# Side-chain replacements in a minibinder against a response regulator

The target is a response regulator.

Target sequence: MNKKYQIAVVDDETEILDLLNRFLSRNPIFSISSFSNPVTALEHITEGKYDLVMLDIMMPQMNGIDVLEKIKDKNDKQKVIMMTAYSTLDKVLKAHKVGATNYVMKPFSSLDSLEKKILEVLAER

Starting binder sequence: SREERIARARGGIAGLEEFIYKFEENRAAEAEKEDPEYSVELIEEVRADFQHDLERDRRNLREALQ

A model of the two together, with the target as the first chain:
Amino acid sequence: MNKKYQIAVVDDETEILDLLNRFLSRNPIFSISSFSNPVTALEHITEGKYDLVMLDIMMPQMNGIDVLEKIKDKNDKQKVIMMTAYSTLDKVLKAHKVGATNYVMKPFSSLDSLEKKILEVLAER
Amino acid sequence: SREERIARARGGIAGLEEFIYKFEENRAAEAEKEDPEYSVELIEEVRADFQHDLERDRRNLREALQ
Repeated sequence: MNKKYQIAVVDDETEILDLLNRFLSRNPIFSISSFSNPVTALEHITEGKYDLVMLDIMMPQMNGIDVLEKIKDKNDKQKVIMMTAYSTLDKVLKAHKVGATNYVMKPFSSLDSLEKKILEVLAER
Repeated sequence: SREERIARARGGIAGLEEFIYKFEENRAAEAEKEDPEYSVELIEEVRADFQHDLERDRRNLREALQ
């Protein structure tokens, strides 16, 4: 039967996009759309197609928090997991205040744990 | 390899531990402000999410080492 959850992944590092796409696509309930360009990602995300957006905080072309703000301005119920580095505590707090749903650390310690978190977030109201 | 997966898991746990420790410092600093940017509740929500991740990662590592 068809895939159940549409997930957008936004990160300028193609290695991260490739990793997440390969891993998450193993589960047939996920449909993954990968974006290395935050402007293009915003256009697709604001159309309201995705159950979850996984969004890198630190992108050189456009700040991930700015992307998050634009997503939440359009749809304040959009679920967004921020992908963060260990050194960005102040940005995580700011993202949470803007409305980010949850956070994952890069480099990912366990992809199985990441998948479990994704499923937990998707199950939230 | 198994060794690479274990090393990655240990590194991730150490990073989470240090990141969570920084929330204790941030909470103390925010409490000293006259006009705090972040509420105590908001900071604790974020900290609790990372604490939950840490406990999950610790459990997974213990199972992998058996």

All structures and outcomes here are computed predictions, not laboratory measurements.

## 1. Arg56 to Asp

By your best estimate, does replacing the starting binder's Arg56 with Asp strengthen, weaken or preserve binding?

Prediction: Preserves it. Arg56, in the binder's second helix, forms a salt bridge with target Glu120, whereas Asp finds no lasting partner. The bridge therefore seems dispensable. The starting design remains the template, the best design so far, on which the next variant is built.

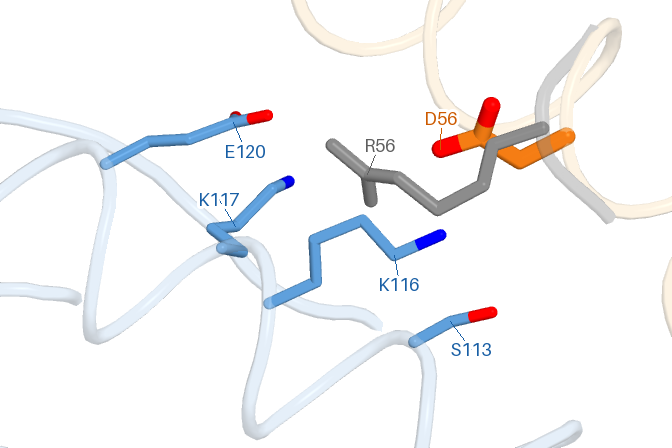
Arg56 to Asp, with the old side chain gray, the new one orange, and target Ser113, Lys116, Lys117 and Glu120 blue. Throughout, dashed lines are the polar contacts of just the one model drawn; a bond that most other predictions lack is treated as absent in the text.

## 2. Leu16 to Tyr and Leu42 to Lys

In a word or two, how does combining Leu16 to Tyr with Leu42 to Lys affect binding?

Prediction: Decline. In the first helix, Leu16 rests against target Met105, which Tyr only grazes. In the second, Leu42 contacts target His96 and Lys97, while Lys keeps only His96. Poorer packing or repulsion between the lysines could be responsible, but the two replacements cannot be judged separately.

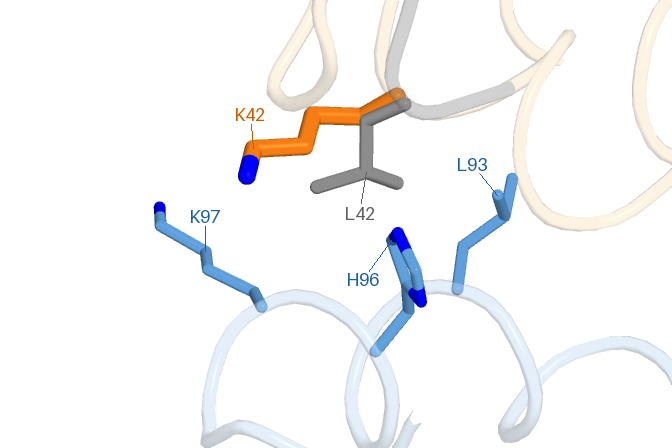
Leu42 to Lys, with target Leu93, His96 and Lys97.

## 3. Phe23 to Leu

Does the Phe23 to Leu variant bind the target less well than the template?

Prediction: No, it binds better. Both side chains reach from the first helix to target Leu89 and Leu93. The smaller leucine may fit this nonpolar patch more comfortably, though the unchanged partners leave the reason uncertain. Elsewhere, binder Tyr38 gains a hydrogen bond to target Asp90. Leu23 enters the template.

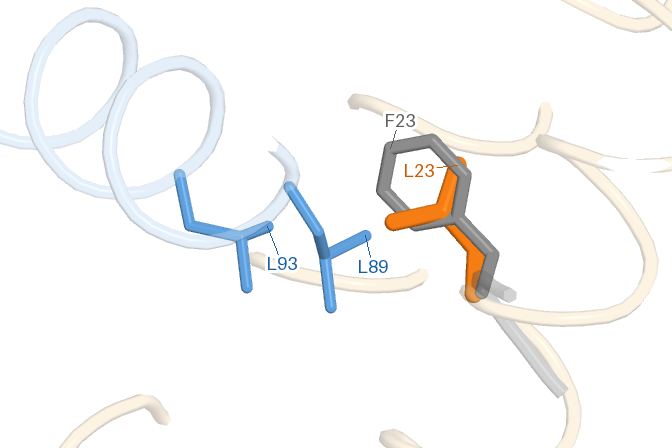
Phe23 to Leu, with target Leu89 and Leu93.

## 4. Val46 to Ile

Would you expect Val46 to Ile to strengthen, weaken or preserve binding?

Prediction: Weakens it. Val46, in the second helix, sits against target Leu93 and His96. Ile keeps both and adds Val92, but binder Ile43 loses target Leu93, and binder Tyr38 loses its bond to target Asp90. The extra carbon may crowd a site that valine already fills.

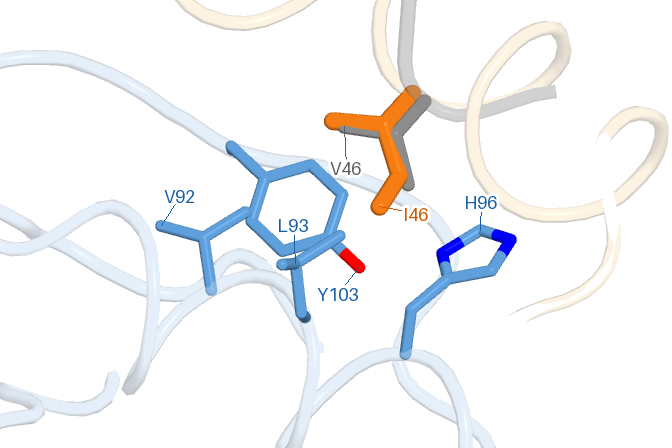
Val46 to Ile, with target Val92, Leu93, His96 and Tyr103.

## 5. Tyr38 to Asp

In a word or two, what is the binding consequence of Tyr38 to Asp?

Prediction: Decline. From the binder's loop, Tyr38 lies against target Leu93, Lys94 and Lys97. Asp holds no stable contact, despite a charge complementary to the lysines. This patch appears to prefer a broad ring that can cover the leucine and the lysines' hydrocarbon stems.

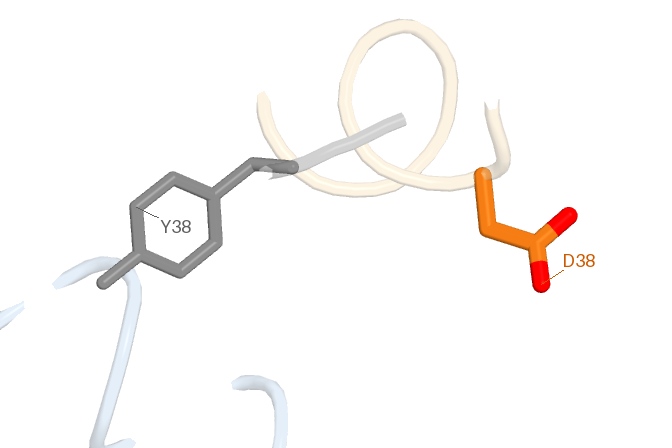
Tyr38 to Asp, with the old binder laid onto the new pose and no target residue near enough to draw.

## 6. Lys22 to Tyr and Arg56 to Asp

Does the variant pairing Lys22 to Tyr with Arg56 to Asp bind less well than the template?

Prediction: Yes, less well. In the first helix, Lys22 skims target Tyr86, while Tyr settles on target Leu89, a contact that binder Asn26 loses. Position 56 trades a salt bridge with target Glu120 for one with Lys116. Asp56 alone is neutral in variant 1, which casts suspicion on Tyr22, although the template has since changed.

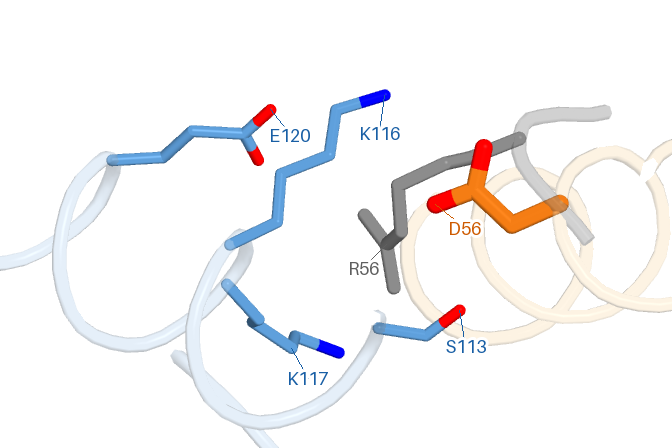
Arg56 to Asp, with target Ser113, Lys116, Lys117 and Glu120.

## 7. Glu45 to Asn

By your estimate, does Glu45 to Asn strengthen, weaken or preserve binding?

Prediction: Weakens it. Glu45, in the second helix, leans on target His96 and hydrogen-bonds to it. The shorter, uncharged Asn hardly reaches that residue. Binder Asp49 gains polar contacts with target Tyr103 and Lys117, but these apparently do not compensate.

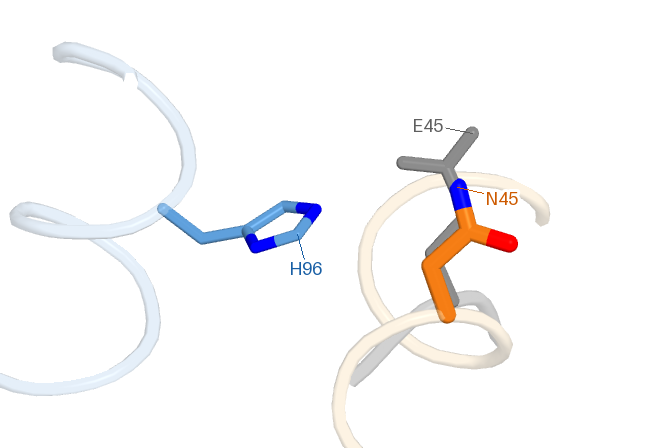
Glu45 to Asn, with target His96.

## 8. Asp49 to Phe

In a word or two, what does Asp49 to Phe mean for binding?

Prediction: Improvement. Asp49, in the second helix, only brushes target His96, Thr101, Asn102 and Tyr103. Phe makes fuller contact with His96, Asn102 and Tyr103, probably because its ring covers surface that the small carboxylate leaves open. Phe49 joins Leu23 in the template.

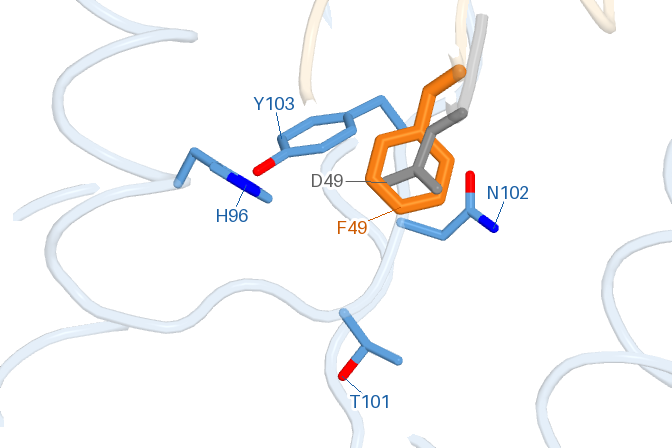
Asp49 to Phe, with target His96, Thr101, Asn102 and Tyr103.

## 9. Phe50 to Ile

Does the Phe50 to Ile variant bind less well than the template?

Prediction: Yes, less well. Phe50 extends from the second helix to target Val92, Tyr103 and Met105, whereas Ile retains only a glancing contact with Met105. Being hydrophobic seems insufficient here without the ring's reach.

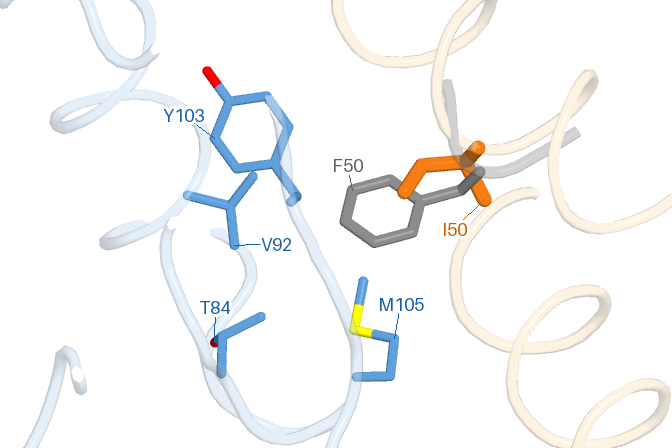
Phe50 to Ile, with target Thr84, Val92, Tyr103 and Met105.

## 10. Tyr38 to Phe

Would you expect Tyr38 to Phe to strengthen, weaken or preserve binding?

Prediction: Preserves it. Phe covers target Leu93, Lys94 and Lys97 just as Tyr does. Together with the Asp variant, this suggests that the ring matters and the hydroxyl adds little. The template keeps Tyr38.

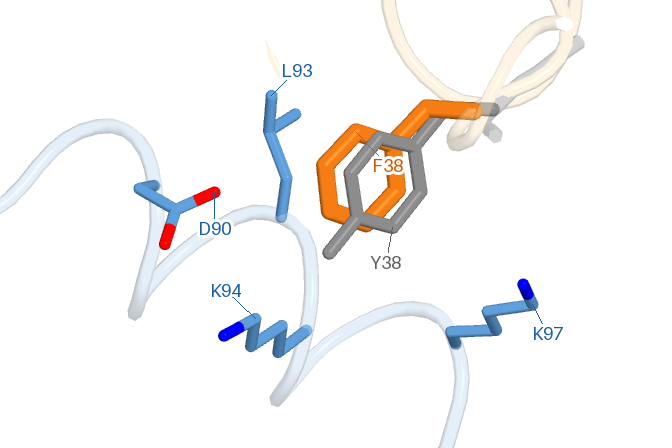
Tyr38 to Phe, with target Asp90, Leu93, Lys94 and Lys97.

## 11. Glu45 to Ile

In a word or two, what is the binding consequence of Glu45 to Ile?

Prediction: Steep decline. Ile cannot supply glutamate's hydrogen bond to target His96 and scarcely meets that residue. Binder Phe49 also loses His96, and binder Leu23 loses target Leu93. Glu45 may thus help hold the surrounding nonpolar contacts in place.

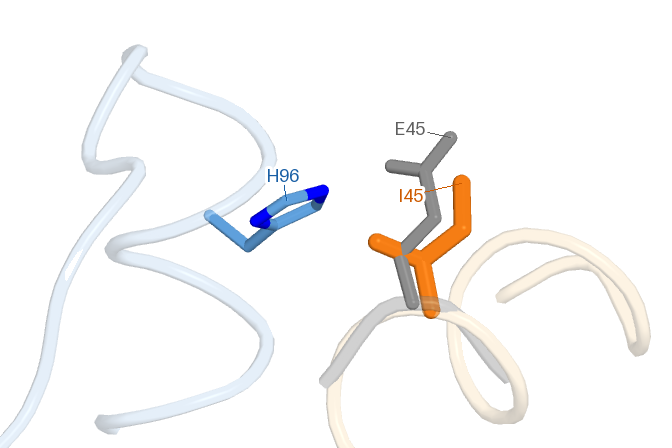
Glu45 to Ile, with target His96.

## 12. Ala9 to Leu and Asn26 to Lys

Does the variant combining Ala9 to Leu with Asn26 to Lys bind less well than the template?

Prediction: No, it binds better. Both positions lie in the first helix. Ala9 has no regular partner, and Leu only grazes target Ser109. Lys26 keeps asparagine's contact with target Leu89, adds Leu93 and forms a salt bridge with Asp90. The contacts point to Lys26, though this variant does not isolate it. Both replacements enter the template.

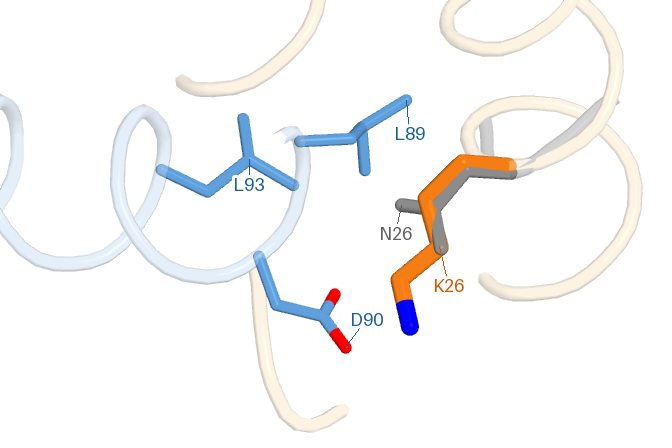
Asn26 to Lys, with target Leu89, Asp90 and Leu93.

## 13. Lys26 to Ile and Tyr38 to Gln

By your estimate, do Lys26 to Ile and Tyr38 to Gln together strengthen, weaken or preserve binding?

Prediction: They weaken it greatly. Ile26 still meets target Leu89 and Leu93 but cannot pair with Asp90. Gln38 gives up the ring's packing for a faint touch on target Leu93, and a backbone hydrogen bond between binder Glu37 and target Lys97 disappears. Both replacements may contribute.

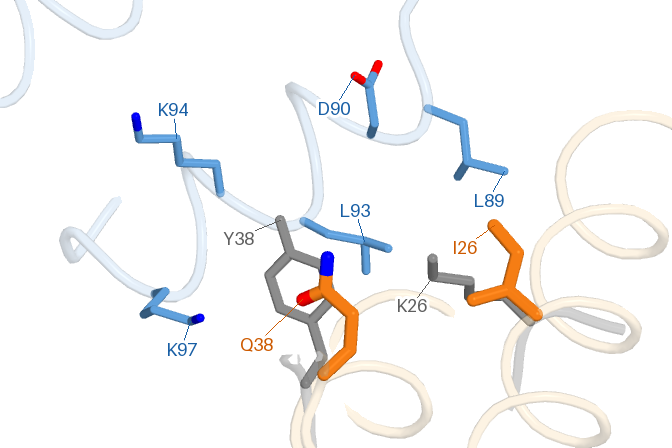
Lys26 to Ile and Tyr38 to Gln, with target Leu89, Asp90, Leu93, Lys94 and Lys97.

## 14. Leu23 to Tyr and Tyr38 to Gln

In a word or two, how does combining Leu23 to Tyr with Tyr38 to Gln affect binding?

Prediction: Steep decline. Tyr23 retains target Leu89 and Leu93 and adds a hydrogen bond to the Leu89 backbone. Gln38 again forfeits the ring's packing, and binder Glu37 again loses target Lys97. The shared Gln38 is a likely cause, though variant 3 suggests that a ring at position 23 could also be costly.

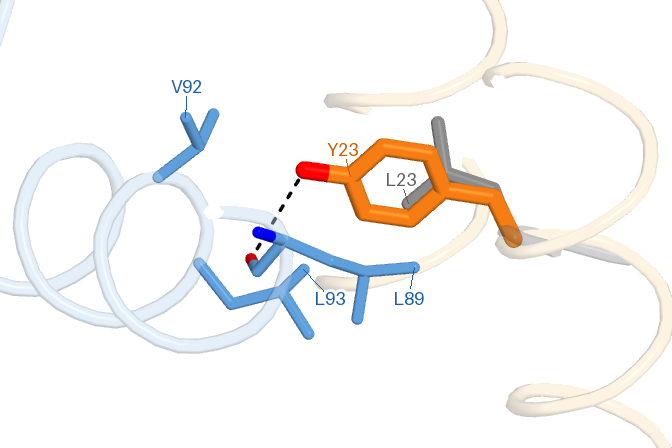
Leu23 to Tyr, with target Leu89, Val92 and Leu93.

## 15. Arg8 to Gln

Does the Arg8 to Gln variant bind less well than the template?

Prediction: No, just as well. Arg8, early in the first helix, rests on target Ser109, which Gln touches only lightly. This contact seems to contribute little. The template keeps Arg8.

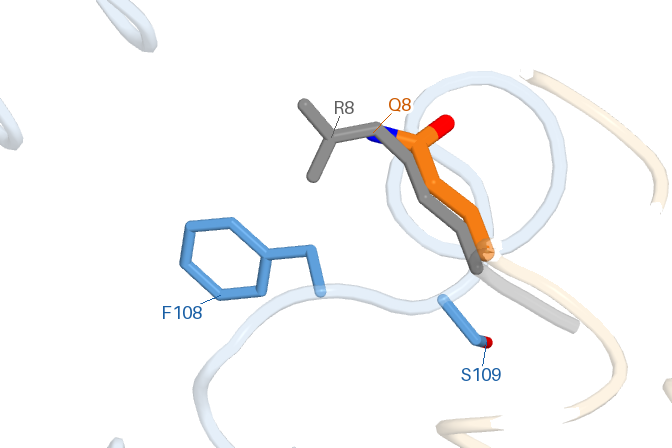
Arg8 to Gln, with target Phe108 and Ser109.

## 16. Glu45 to Ser and Phe49 to Asn

Would you expect Glu45 to Ser and Phe49 to Asn together to strengthen, weaken or preserve binding?

Prediction: They weaken it. Ser45 stays against target His96 without glutamate's hydrogen bond. Asn49 keeps target Tyr103 and hydrogen-bonds to its backbone and to Lys117, but loses the ring's contacts with His96 and Asn102. Both replacements reduce interaction with His96, which may outweigh the new bonds.

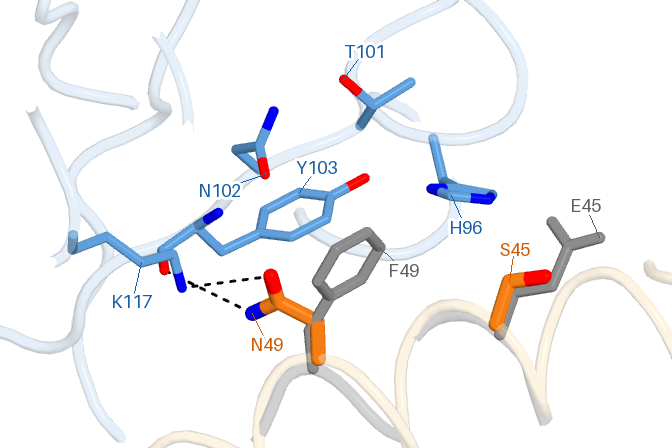
Glu45 to Ser and Phe49 to Asn, with target His96, Thr101, Asn102, Tyr103 and Lys117.

## 17. Lys26 to Met

In a word or two, what does Lys26 to Met mean for binding?

Prediction: Decline. Met matches lysine's contacts with target Leu89 and Leu93 but has no charge to offer Asp90. Since the packing partners stay the same, the lost salt bridge is the likeliest explanation. The template keeps Lys26.

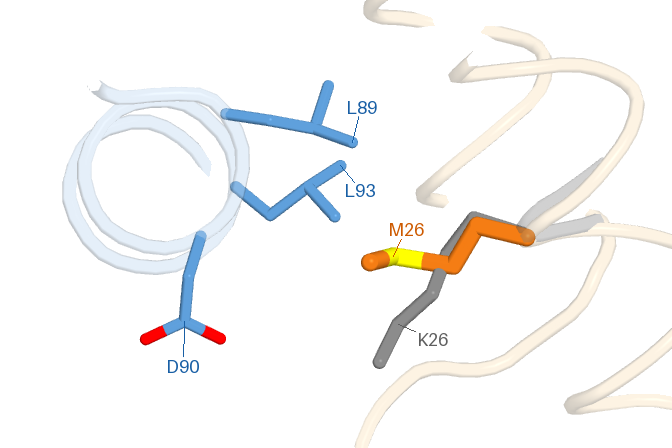
Lys26 to Met, with target Leu89, Asp90 and Leu93.

## What this target wants from a binder

The best design overall is variant 12, carrying Ala9 to Leu, Phe23 to Leu, Asn26 to Lys and Asp49 to Phe. It is predicted to bind far better than the starting design, and its interface is modelled with confidence.

Final binder sequence: SREERIARLRGGIAGLEEFIYKLEEKRAAEAEKEDPEYSVELIEEVRAFFQHDLERDRRNLREALQ

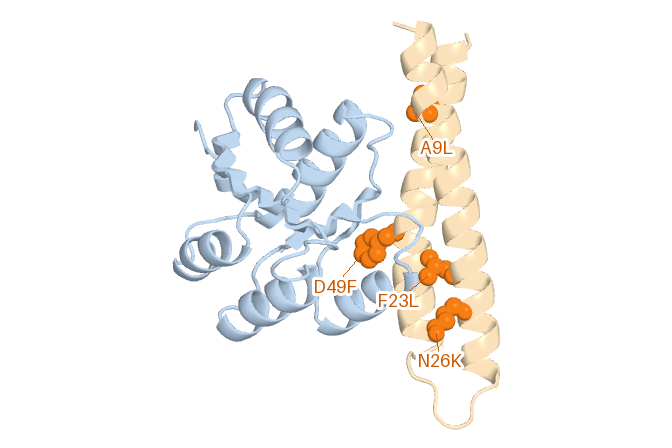
The final complex, with the target pale blue, the binder pale orange and the side chains that differ from the start as orange spheres.

The predictions favor close nonpolar coverage of the target helix bearing Leu89, Val92 and Leu93. On the binder, that means leucine at 23, compact valine at 46, and Tyr or Phe at loop position 38. Phenylalanines at binder positions 49 and 50 extend the coverage to target Asn102, Tyr103 and Met105.

They also favor two polar pairings: binder Lys26 with target Asp90, and binder Glu45 with target His96. Each long side chain offers packing as well as a charged tip. Binder positions 8 and 56 appear more tolerant. Binder Phe19 adds packing and Asp53, Asp57 and Asn60 add polar contacts, but their importance is untested.

The predictions argue against a smaller polar residue at 38, isoleucine at 46 or 50, and removing the charge at 26 or the hydrogen bond at 45. New hydrogen bonds or salt bridges do not rescue the variants that sacrifice these features.